# Designing a minibinder for a DUF3558 domain-containing protein

The target is a DUF3558 domain-containing protein.

Target sequence: MLLPLTGCTYSIQGEPVAAPLPPLAIETPRKTAGVDPCALVTEKDLKPLGTLKFKPVPRTELANSCLYTLNEGPYVMVAVPYRSFDESKKSQADGREIETAKHATWLSCARQSSDKDMVCTATIAVTRDESLLVAIGMGGDATESTASKALEPIRREALKRMPPA

Starting binder: MTVEEKEEKNKRFQKEMEEKGVPEDLMKKGNGLVDLFDAFKDALDAGDQETADELEMMVGSAKFAIANH

In silico complex, binder last:
């Protein structure tokens, strides 16, 4: 195995084989049972993006989800319980770790090829095995920076509204 | 319905959905998209706004399902 000489030490081989999963930052574990994803985001939260076109509506295209549709074009989705943070990190390898109110969060952004919408998904760890998904879809002028910045207050407020475990 | 008839119907529907701005990824990856697009076209032709609204929400939800499946 060839390793870069910069930063290498004599301990580069023989690393512990069975390292446990890294600790996962979960400041306040959340109760997921009975939580309504349609109740976690308010019109006030969405006001910088626009106005609701419809009342938030439960959807089946993604399990345990609610769709928020704005007149101005953006969509927001909330899903809870969603898969574990670790499963999202594995499934969305091009994402990165960020933080939501001291909860480990996996952020994955991708531009859809057909319509050029920017979709950013935040998977927020609320227990070791379950997450809160908060995602935004924005139109063709949006960048990853624009979409992730718009998503930040929404994901923060949604997490705050979940009851503690 | 013949294969040729299905292909022609699918092409017309894809073109109409593109004119309405439906994401191409959804149109190609959807769950029985031919039937969905037929229903959407029929709703618009009939002026059935309630059904058209439901289809808009299905399109919006599908983008997140595709991204997060």
């Amino acid at each position: 195995m060839l390793l870069p000489l910069t930063g290498c030490t004599y301990s580069i081989q023989g690393e512990p084989v069975a390292a446990p999963l890294p600790p996962l930052a979960i400041e306040t574990p959340r109760k997921t049972a009975g939580v309504d994803p349609c109740a976690l985001v308010t019109e006030k939260d969405l006001k910088p993006l626009g106005t609701l076109k419809f009342k938030p509506v439960p959807r089946t295209e993604l399990a345990n989800s609610c769709l928020y549709t704005l007149n101005e074009g953006p969509y927001v989705m909330v899903a809870v319980p969603y898969r574990s943070f670790d499963e999202s990190k594995k499934s969305q390898a091009d994402g990165r770790e960020i933080e939501t109110a001291k909860h480990a969060t996996w952020l994955s952004c991708a531009r859809q090829s057909s319509d050029k919408d920017m979709v950013c998904t935040a998977t927020i760890a609320v227990t070791r095995d379950e997450s809160l998904l908060v995602a935004i879809g924005m139109g063709g002028d949006a960048t990853e920076s624009t979409a992730s910045k718009a998503l930040e207050p929404i994901r923060r407020e949604a997490l705050k509204r979940m009851p503690p475990a | 319905m013949t294969v040729e008839e299905k292909e022609e119907k699918n092409k017309r529907f894809q073109k109409e959905m593109e004119e309405k701005g439906v994401p191409e990824d959804l149109m190609k990856k959807g769950n029985g998209l031919v039937d969905l697009f037929d229903a959407f076209k029929d709703a618009l032709d009939a002026g059935d706004q309630e059904t058209a609204d439901e289809l808009e929400m299905m399109v919006g939800s599908a983008k997140f399902a595709i991204a997060n499946h």

All structures and mutation effects described here are inferred from computational predictions, not measured.

## Binder helix 3 and the target's strands

Trial 1 puts glutamine in place of the binder's Glu54, and the predicted interaction is essentially unaffected. Glu54 only grazes target Arg59, and glutamine finds no steady partner, so this charge seems to matter little. Glu54 stays.

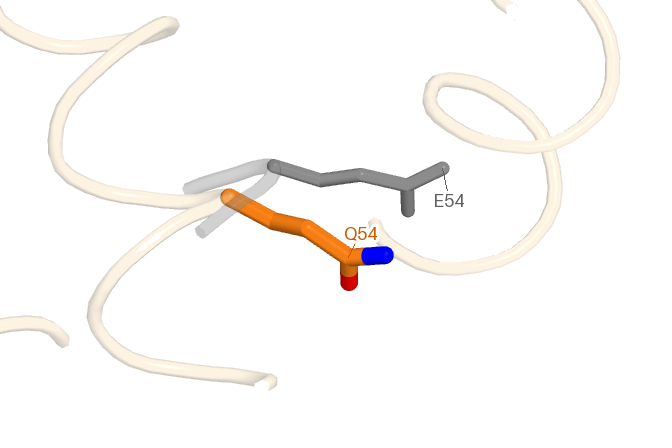
Glutamine in place of Glu54, with no target residue near enough to draw; close-ups show old side chains in gray, new ones in orange and target residues in blue. Each close-up shows one of several predicted models, with close polar atoms joined by dashes; the text follows the consensus of the predictions, so the two can differ.

Trial 2 builds on the starting design with valine in place of Lys63, giving a weaker predicted binder. Lysine lies against target Tyr75 and forms salt bridges with target Asp115 and Asp117. The variant cannot be placed reliably, but a short, neutral valine could make neither bridge, which may explain the loss.

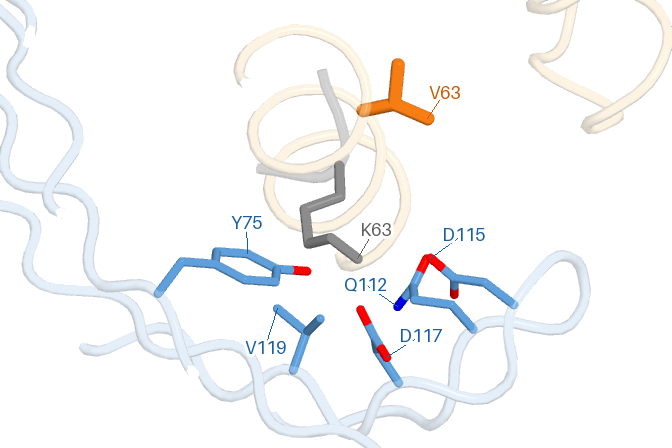
Valine in place of Lys63, near target Tyr75, Asp115 and Asp117.

Trial 3 assesses leucine in place of Gly60 together with tyrosine in place of Phe64; the pair is predicted to underperform the best design so far. Gly60 skims target Leu67 and Tyr75, while Phe64 fills a largely nonpolar pocket that includes those residues and target Met77, Val119 and Ala135. Crowding by leucine or burial of tyrosine's hydroxyl could be responsible, but the variant's placement is uncertain and neither mutation is tested alone.

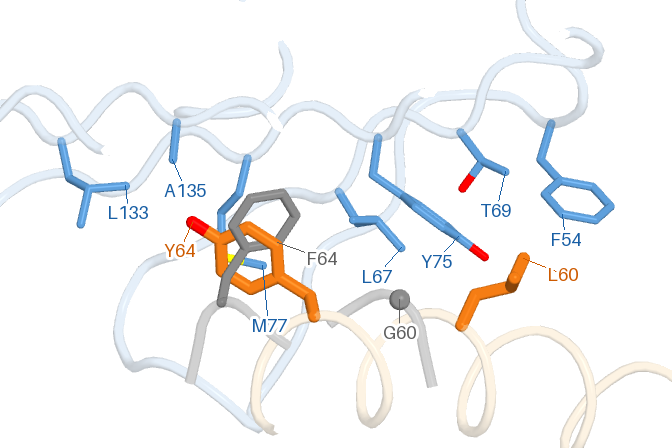
Leucine in place of Gly60 and tyrosine in place of Phe64, overlaid on the earlier pose near target Leu67, Tyr75 and Met77.

Trial 4 combines glutamine in place of Met58 with lysine in place of Phe64. The expected effect on affinity is detrimental. Met58 only brushes target Arg59 and Glu61, so a charge in the nonpolar pocket is a plausible cause, although no dependable structure emerges and the two effects cannot be separated.

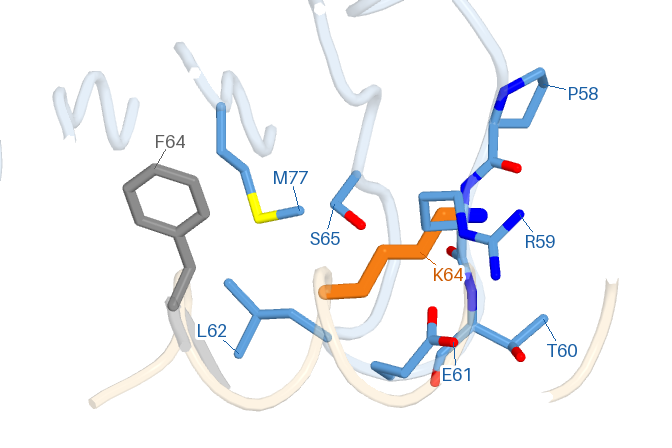
Lysine in place of Phe64, overlaid on the earlier pose, with target Arg59, Glu61, Leu62 and Met77.

In trial 5, isoleucine in place of Met57 leaves the binder's modelled hold tighter. Both side chains rest on target Phe54 and Leu67, but isoleucine trades a contact with target Val57 for one with target Arg59. Its stiffer, branched shape may suit this patch better than flexible methionine. This variant becomes the best design so far.

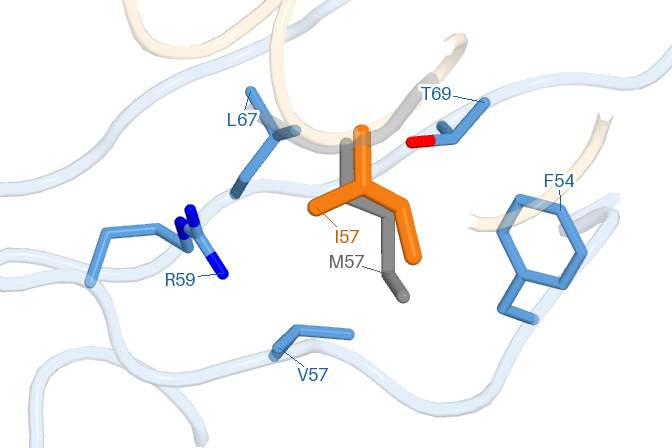
Isoleucine in place of Met57, among target Phe54, Val57, Arg59 and Leu67.

If the binder takes isoleucine in place of Asp53, as in trial 6, its complex is predicted to form far less readily. Aspartate sits against target Phe54, so a nonpolar replacement might seem suitable. The variant has no trustworthy placement, and that lone contact does not explain so large a loss.

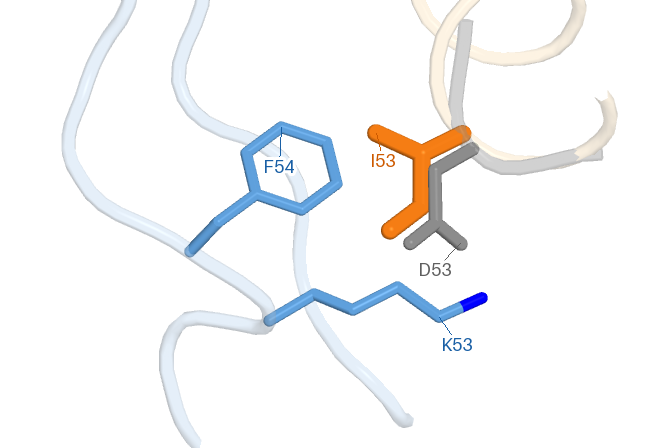
Isoleucine in place of Asp53, beside target Lys53 and Phe54.

Trial 7 introduces alanine in place of Arg12 and asparagine in place of Gly60, and the predicted interaction benefits. On helix 1, alanine gives up arginine's faint touch on target Ser113. On helix 3, asparagine settles against target Leu67 and Tyr75, which glycine hardly reaches. Binder Asn68 and His69 gain backbone hydrogen bonds, while binder Glu56 loses its contacts with target Tyr75. Filling the gap at position 60 may help, but neither mutation can take sole credit. Both are carried forward.

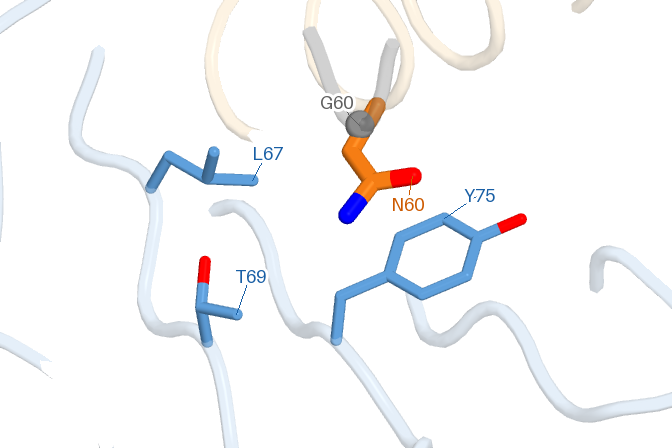
Asparagine in place of Gly60, near target Leu67, Thr69 and Tyr75.

Trial 8 builds on that design with leucine in place of Phe64, and binding is predicted to be neither stronger nor weaker. Leucine keeps target Tyr75, Val76, Met77 and Val119 but no longer reaches Leu67, Ala135 or Ile136. The pocket apparently tolerates a smaller nonpolar group, perhaps helped by new contacts from binder Ser61 and Ala65. Phe64 stays.

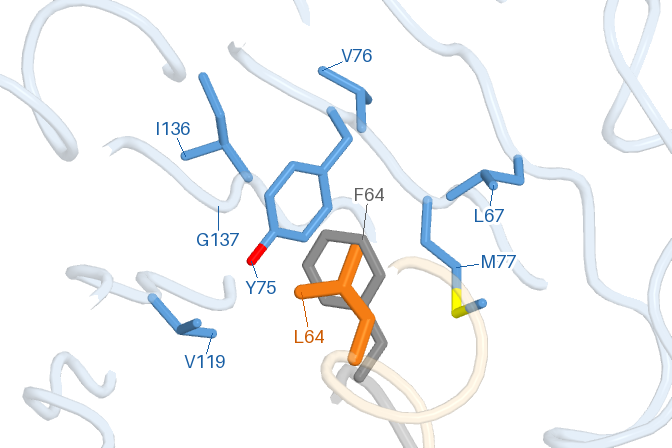
Leucine in place of Phe64, among target Tyr75, Val76, Met77 and Val119.

## The target loop around Ser114

Trial 9 assesses valine in place of Phe13, which is predicted to outperform the best design so far. Phenylalanine at this helix 1 position has no steady target contact, whereas valine rests against target Ser114. The smaller side chain may let the helix sit more comfortably against the loop. Val13 is carried forward.

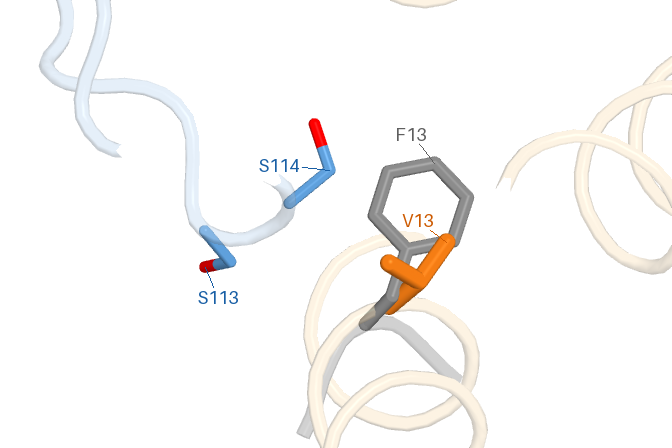
Valine in place of Phe13, beside target Ser113 and Ser114.

Trial 10 puts methionine in place of Phe37, with no effect on affinity expected. From helix 2, both side chains touch target Asp115, and methionine also reaches target Ser114. Meanwhile, binder Lys63 loses a hydrogen bond to target Tyr75, so gains and losses may cancel. Phe37 stays.

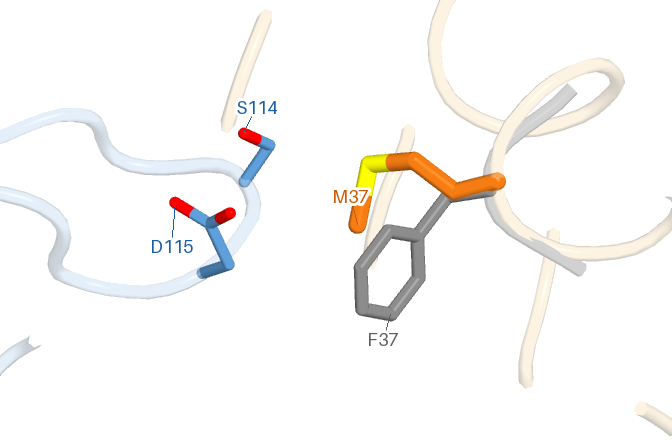
Methionine in place of Phe37, beside target Ser114 and Asp115.

## The nonpolar pocket and its flanks

In trial 11, tryptophan in place of Phe64 leaves the modelled hold far looser. Phenylalanine already spans the target's pocket from Leu67 to Val119, so the double ring is probably too bulky to sit the same way. The variant's own contacts are too uncertain to interpret.

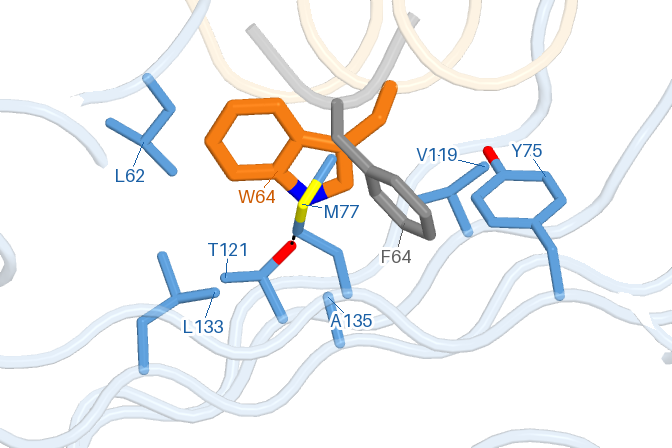
Tryptophan in place of Phe64, with target Tyr75, Met77, Val119 and Ala135.

With leucine in place of Ala67 in trial 12, the complex is expected to form about as readily as before. Alanine, late in helix 3, makes a backbone hydrogen bond to target Gln92; leucine instead leans on target Gln112 and Val119. The exchange appears even, and Ala67 stays.

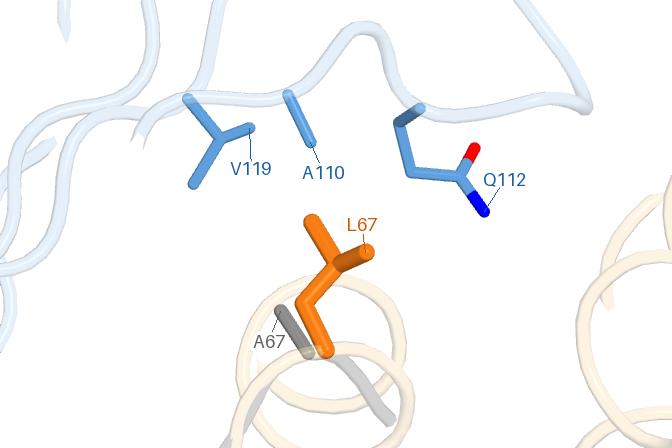
Leucine in place of Ala67, near target Ala110, Gln112 and Val119.

Trial 13 puts valine in place of Ile57, and the computed interaction is largely unaffected. Valine keeps the contacts with target Phe54, Arg59 and Leu67 and adds the target's own Val57. Both side chains branch next to the backbone, which fits the idea that this patch prefers a compact nonpolar shape. Ile57 stays.

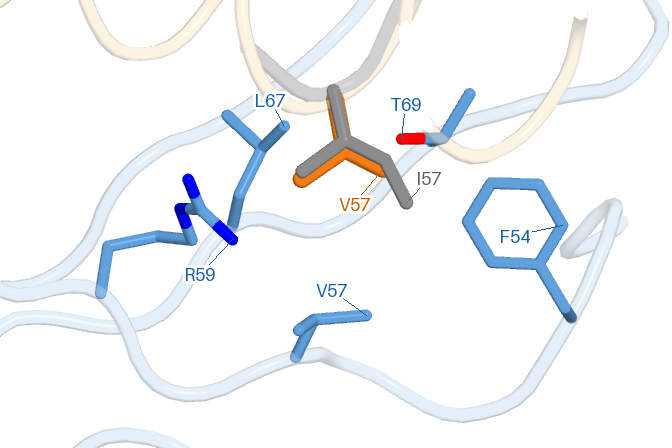
Valine in place of binder Ile57, among target Phe54, Val57, Arg59 and Leu67.

Trial 14 builds on the best design so far with asparagine in place of Leu33, giving a weaker predicted binder. Leucine, on helix 2, only grazes target Ser114, and asparagine has no steady partner. Binder Phe37 also loses touch with target Asp115, suggesting that a polar residue here disturbs how the helix sits.

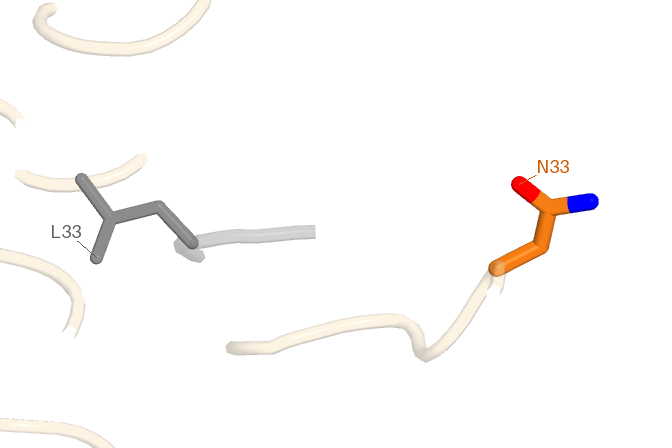
Asparagine in place of Leu33, with the old binder overlaid on the new pose and no target residue near enough to draw.

## The target surface around Gln92 and Thr121

Trial 15 assesses glutamine in place of Glu16 with aspartate in place of Asn68; the pair is predicted to underperform the best design so far. On helix 1, glutamine keeps glutamate's hydrogen bonds to target Ser113 and adds contacts with target Arg111 and Gln112. At the end of helix 3, Asn68 hydrogen-bonds to target Gln92 and Thr121, and aspartate loses both bonds, engaging target Tyr82 and Arg83. That loss may matter, although the trial isolates neither mutation.

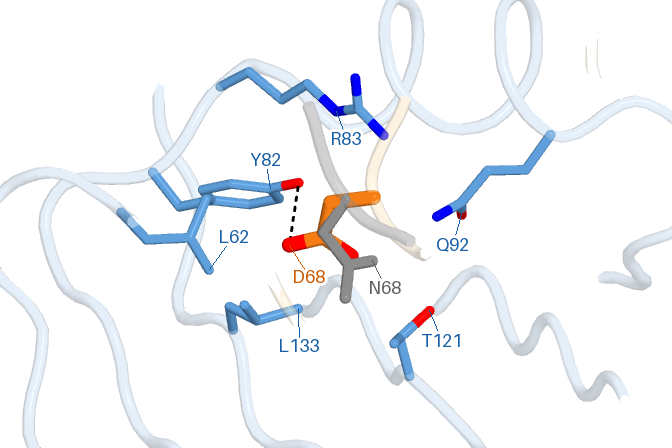
Aspartate in place of Asn68, near target Tyr82, Arg83, Gln92 and Thr121.

Trial 16 puts phenylalanine in place of Asn68, and the expected effect on affinity is detrimental. The ring keeps asparagine's packing against target Leu62, Thr121 and Leu133 and adds Met77 and Ala135, but the hydrogen bonds to target Gln92 and Thr121 disappear. Extra nonpolar contact apparently cannot replace well-matched polar partners.

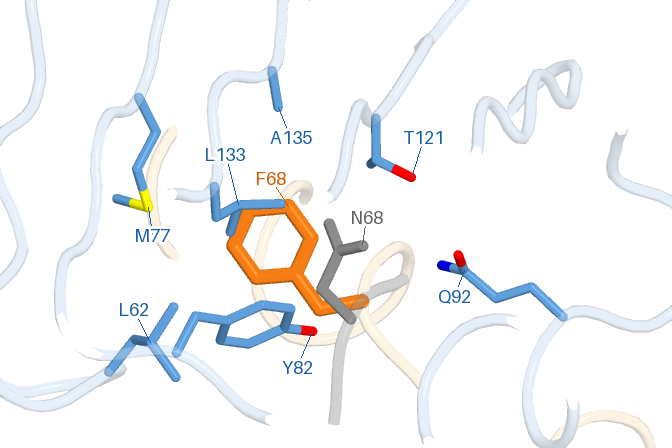
Phenylalanine in place of Asn68, among target Met77, Gln92, Thr121 and Leu133.

## Binder helix 3 between target Glu61 and Asp117

In trial 17, isoleucine in place of Ala62 leaves the modelled hold far tighter. Alanine has no steady target contact and isoleucine merely brushes target Glu61, so the contacts do not explain the size of the gain. Better packing within the binder is one possibility. Ile62 is carried forward.

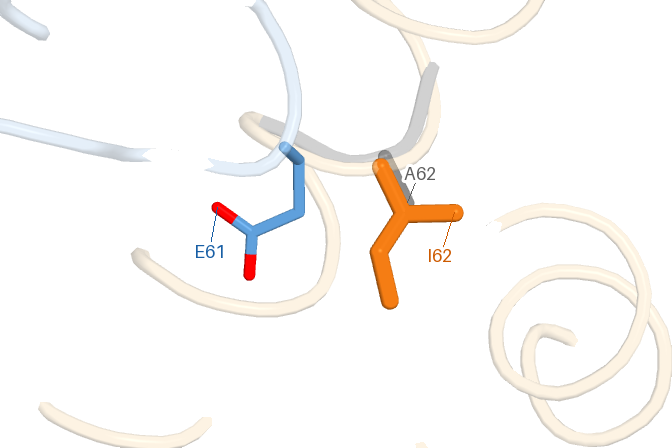
Isoleucine in place of Ala62, beside target Glu61.

If this updated binder takes tryptophan in place of Phe64, as in trial 18, its complex is predicted to form far less readily. The ring keeps target Met77 and Ala135 but shifts toward Leu62 and Leu133, abandoning target Leu67, Tyr75, Val76, Val119 and Ile136. This supports the inference that tryptophan is too large for phenylalanine's seat.

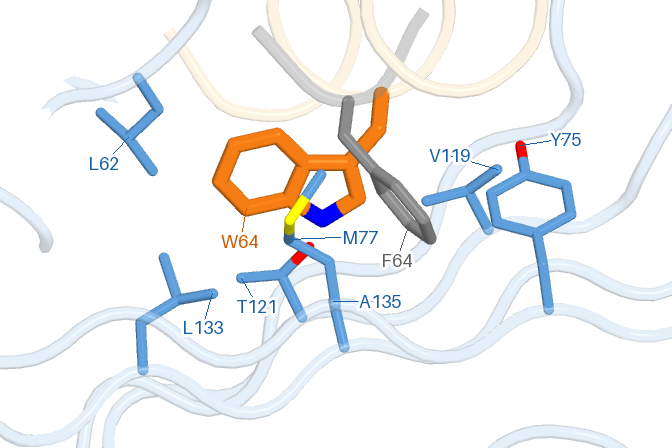
Tryptophan in place of Phe64, with target Leu62, Met77, Leu133 and Ala135.

Trial 19 puts phenylalanine in place of Lys63, and the predicted interaction suffers. The ring touches target Ser114 and Asp115 but gives up lysine's salt bridges and its hydrogen bond to target Tyr75. Since both valine and phenylalanine fall short here, the positive charge probably matters.

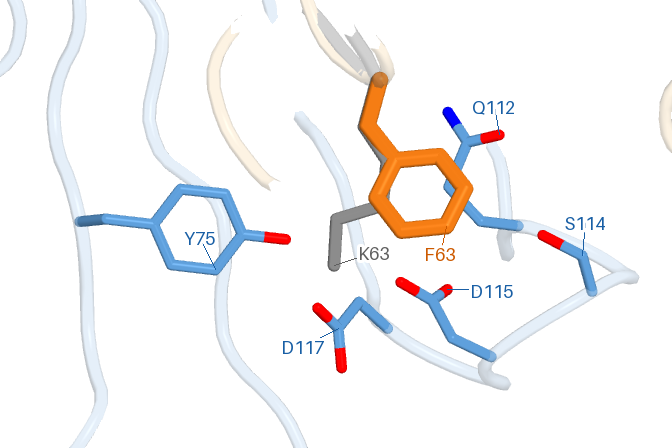
Phenylalanine in place of Lys63, near target Tyr75, Ser114, Asp115 and Asp117.

## The whole interface

The best design overall comes from trial 17 and carries the new residues Ala12, Val13, Ile57, Asn60 and Ile62. It is predicted to bind far better than the start, with a confidently modelled interface.

Final binder: MTVEEKEEKNKAVQKEMEEKGVPEDLMKKGNGLVDLFDAFKDALDAGDQETADELEIMVNSIKFAIANH

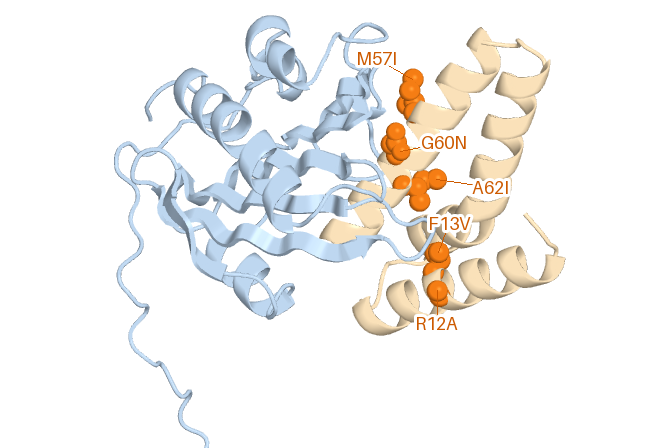
The final complex, with the target in pale blue, the binder in pale orange and side chains that differ from the start as orange spheres.

The predictions favor an interface carried by binder helix 3. Position 64 suits phenylalanine or leucine in the target's nonpolar pocket, and position 57 suits isoleucine or valine against target Phe54 and Leu67. Around this core, they favor specific polar partners: Lys63 for target Asp115 and Asp117, and Asn68 for target Gln92 and Thr121. Asn60 against target Tyr75 is favored too, though tested only alongside Ala12. At the edges, they prefer a small valine at 13, leucine at 33 and especially isoleucine at 62.

The predictions argue most strongly against tryptophan at 64 and isoleucine in place of Asp53. They also disfavor nonpolar replacements for Lys63 or Asn68, and asparagine at 33. Tyrosine or lysine at 64, leucine at 60 and aspartate at 68 deserve caution, although each is seen only with a second mutation.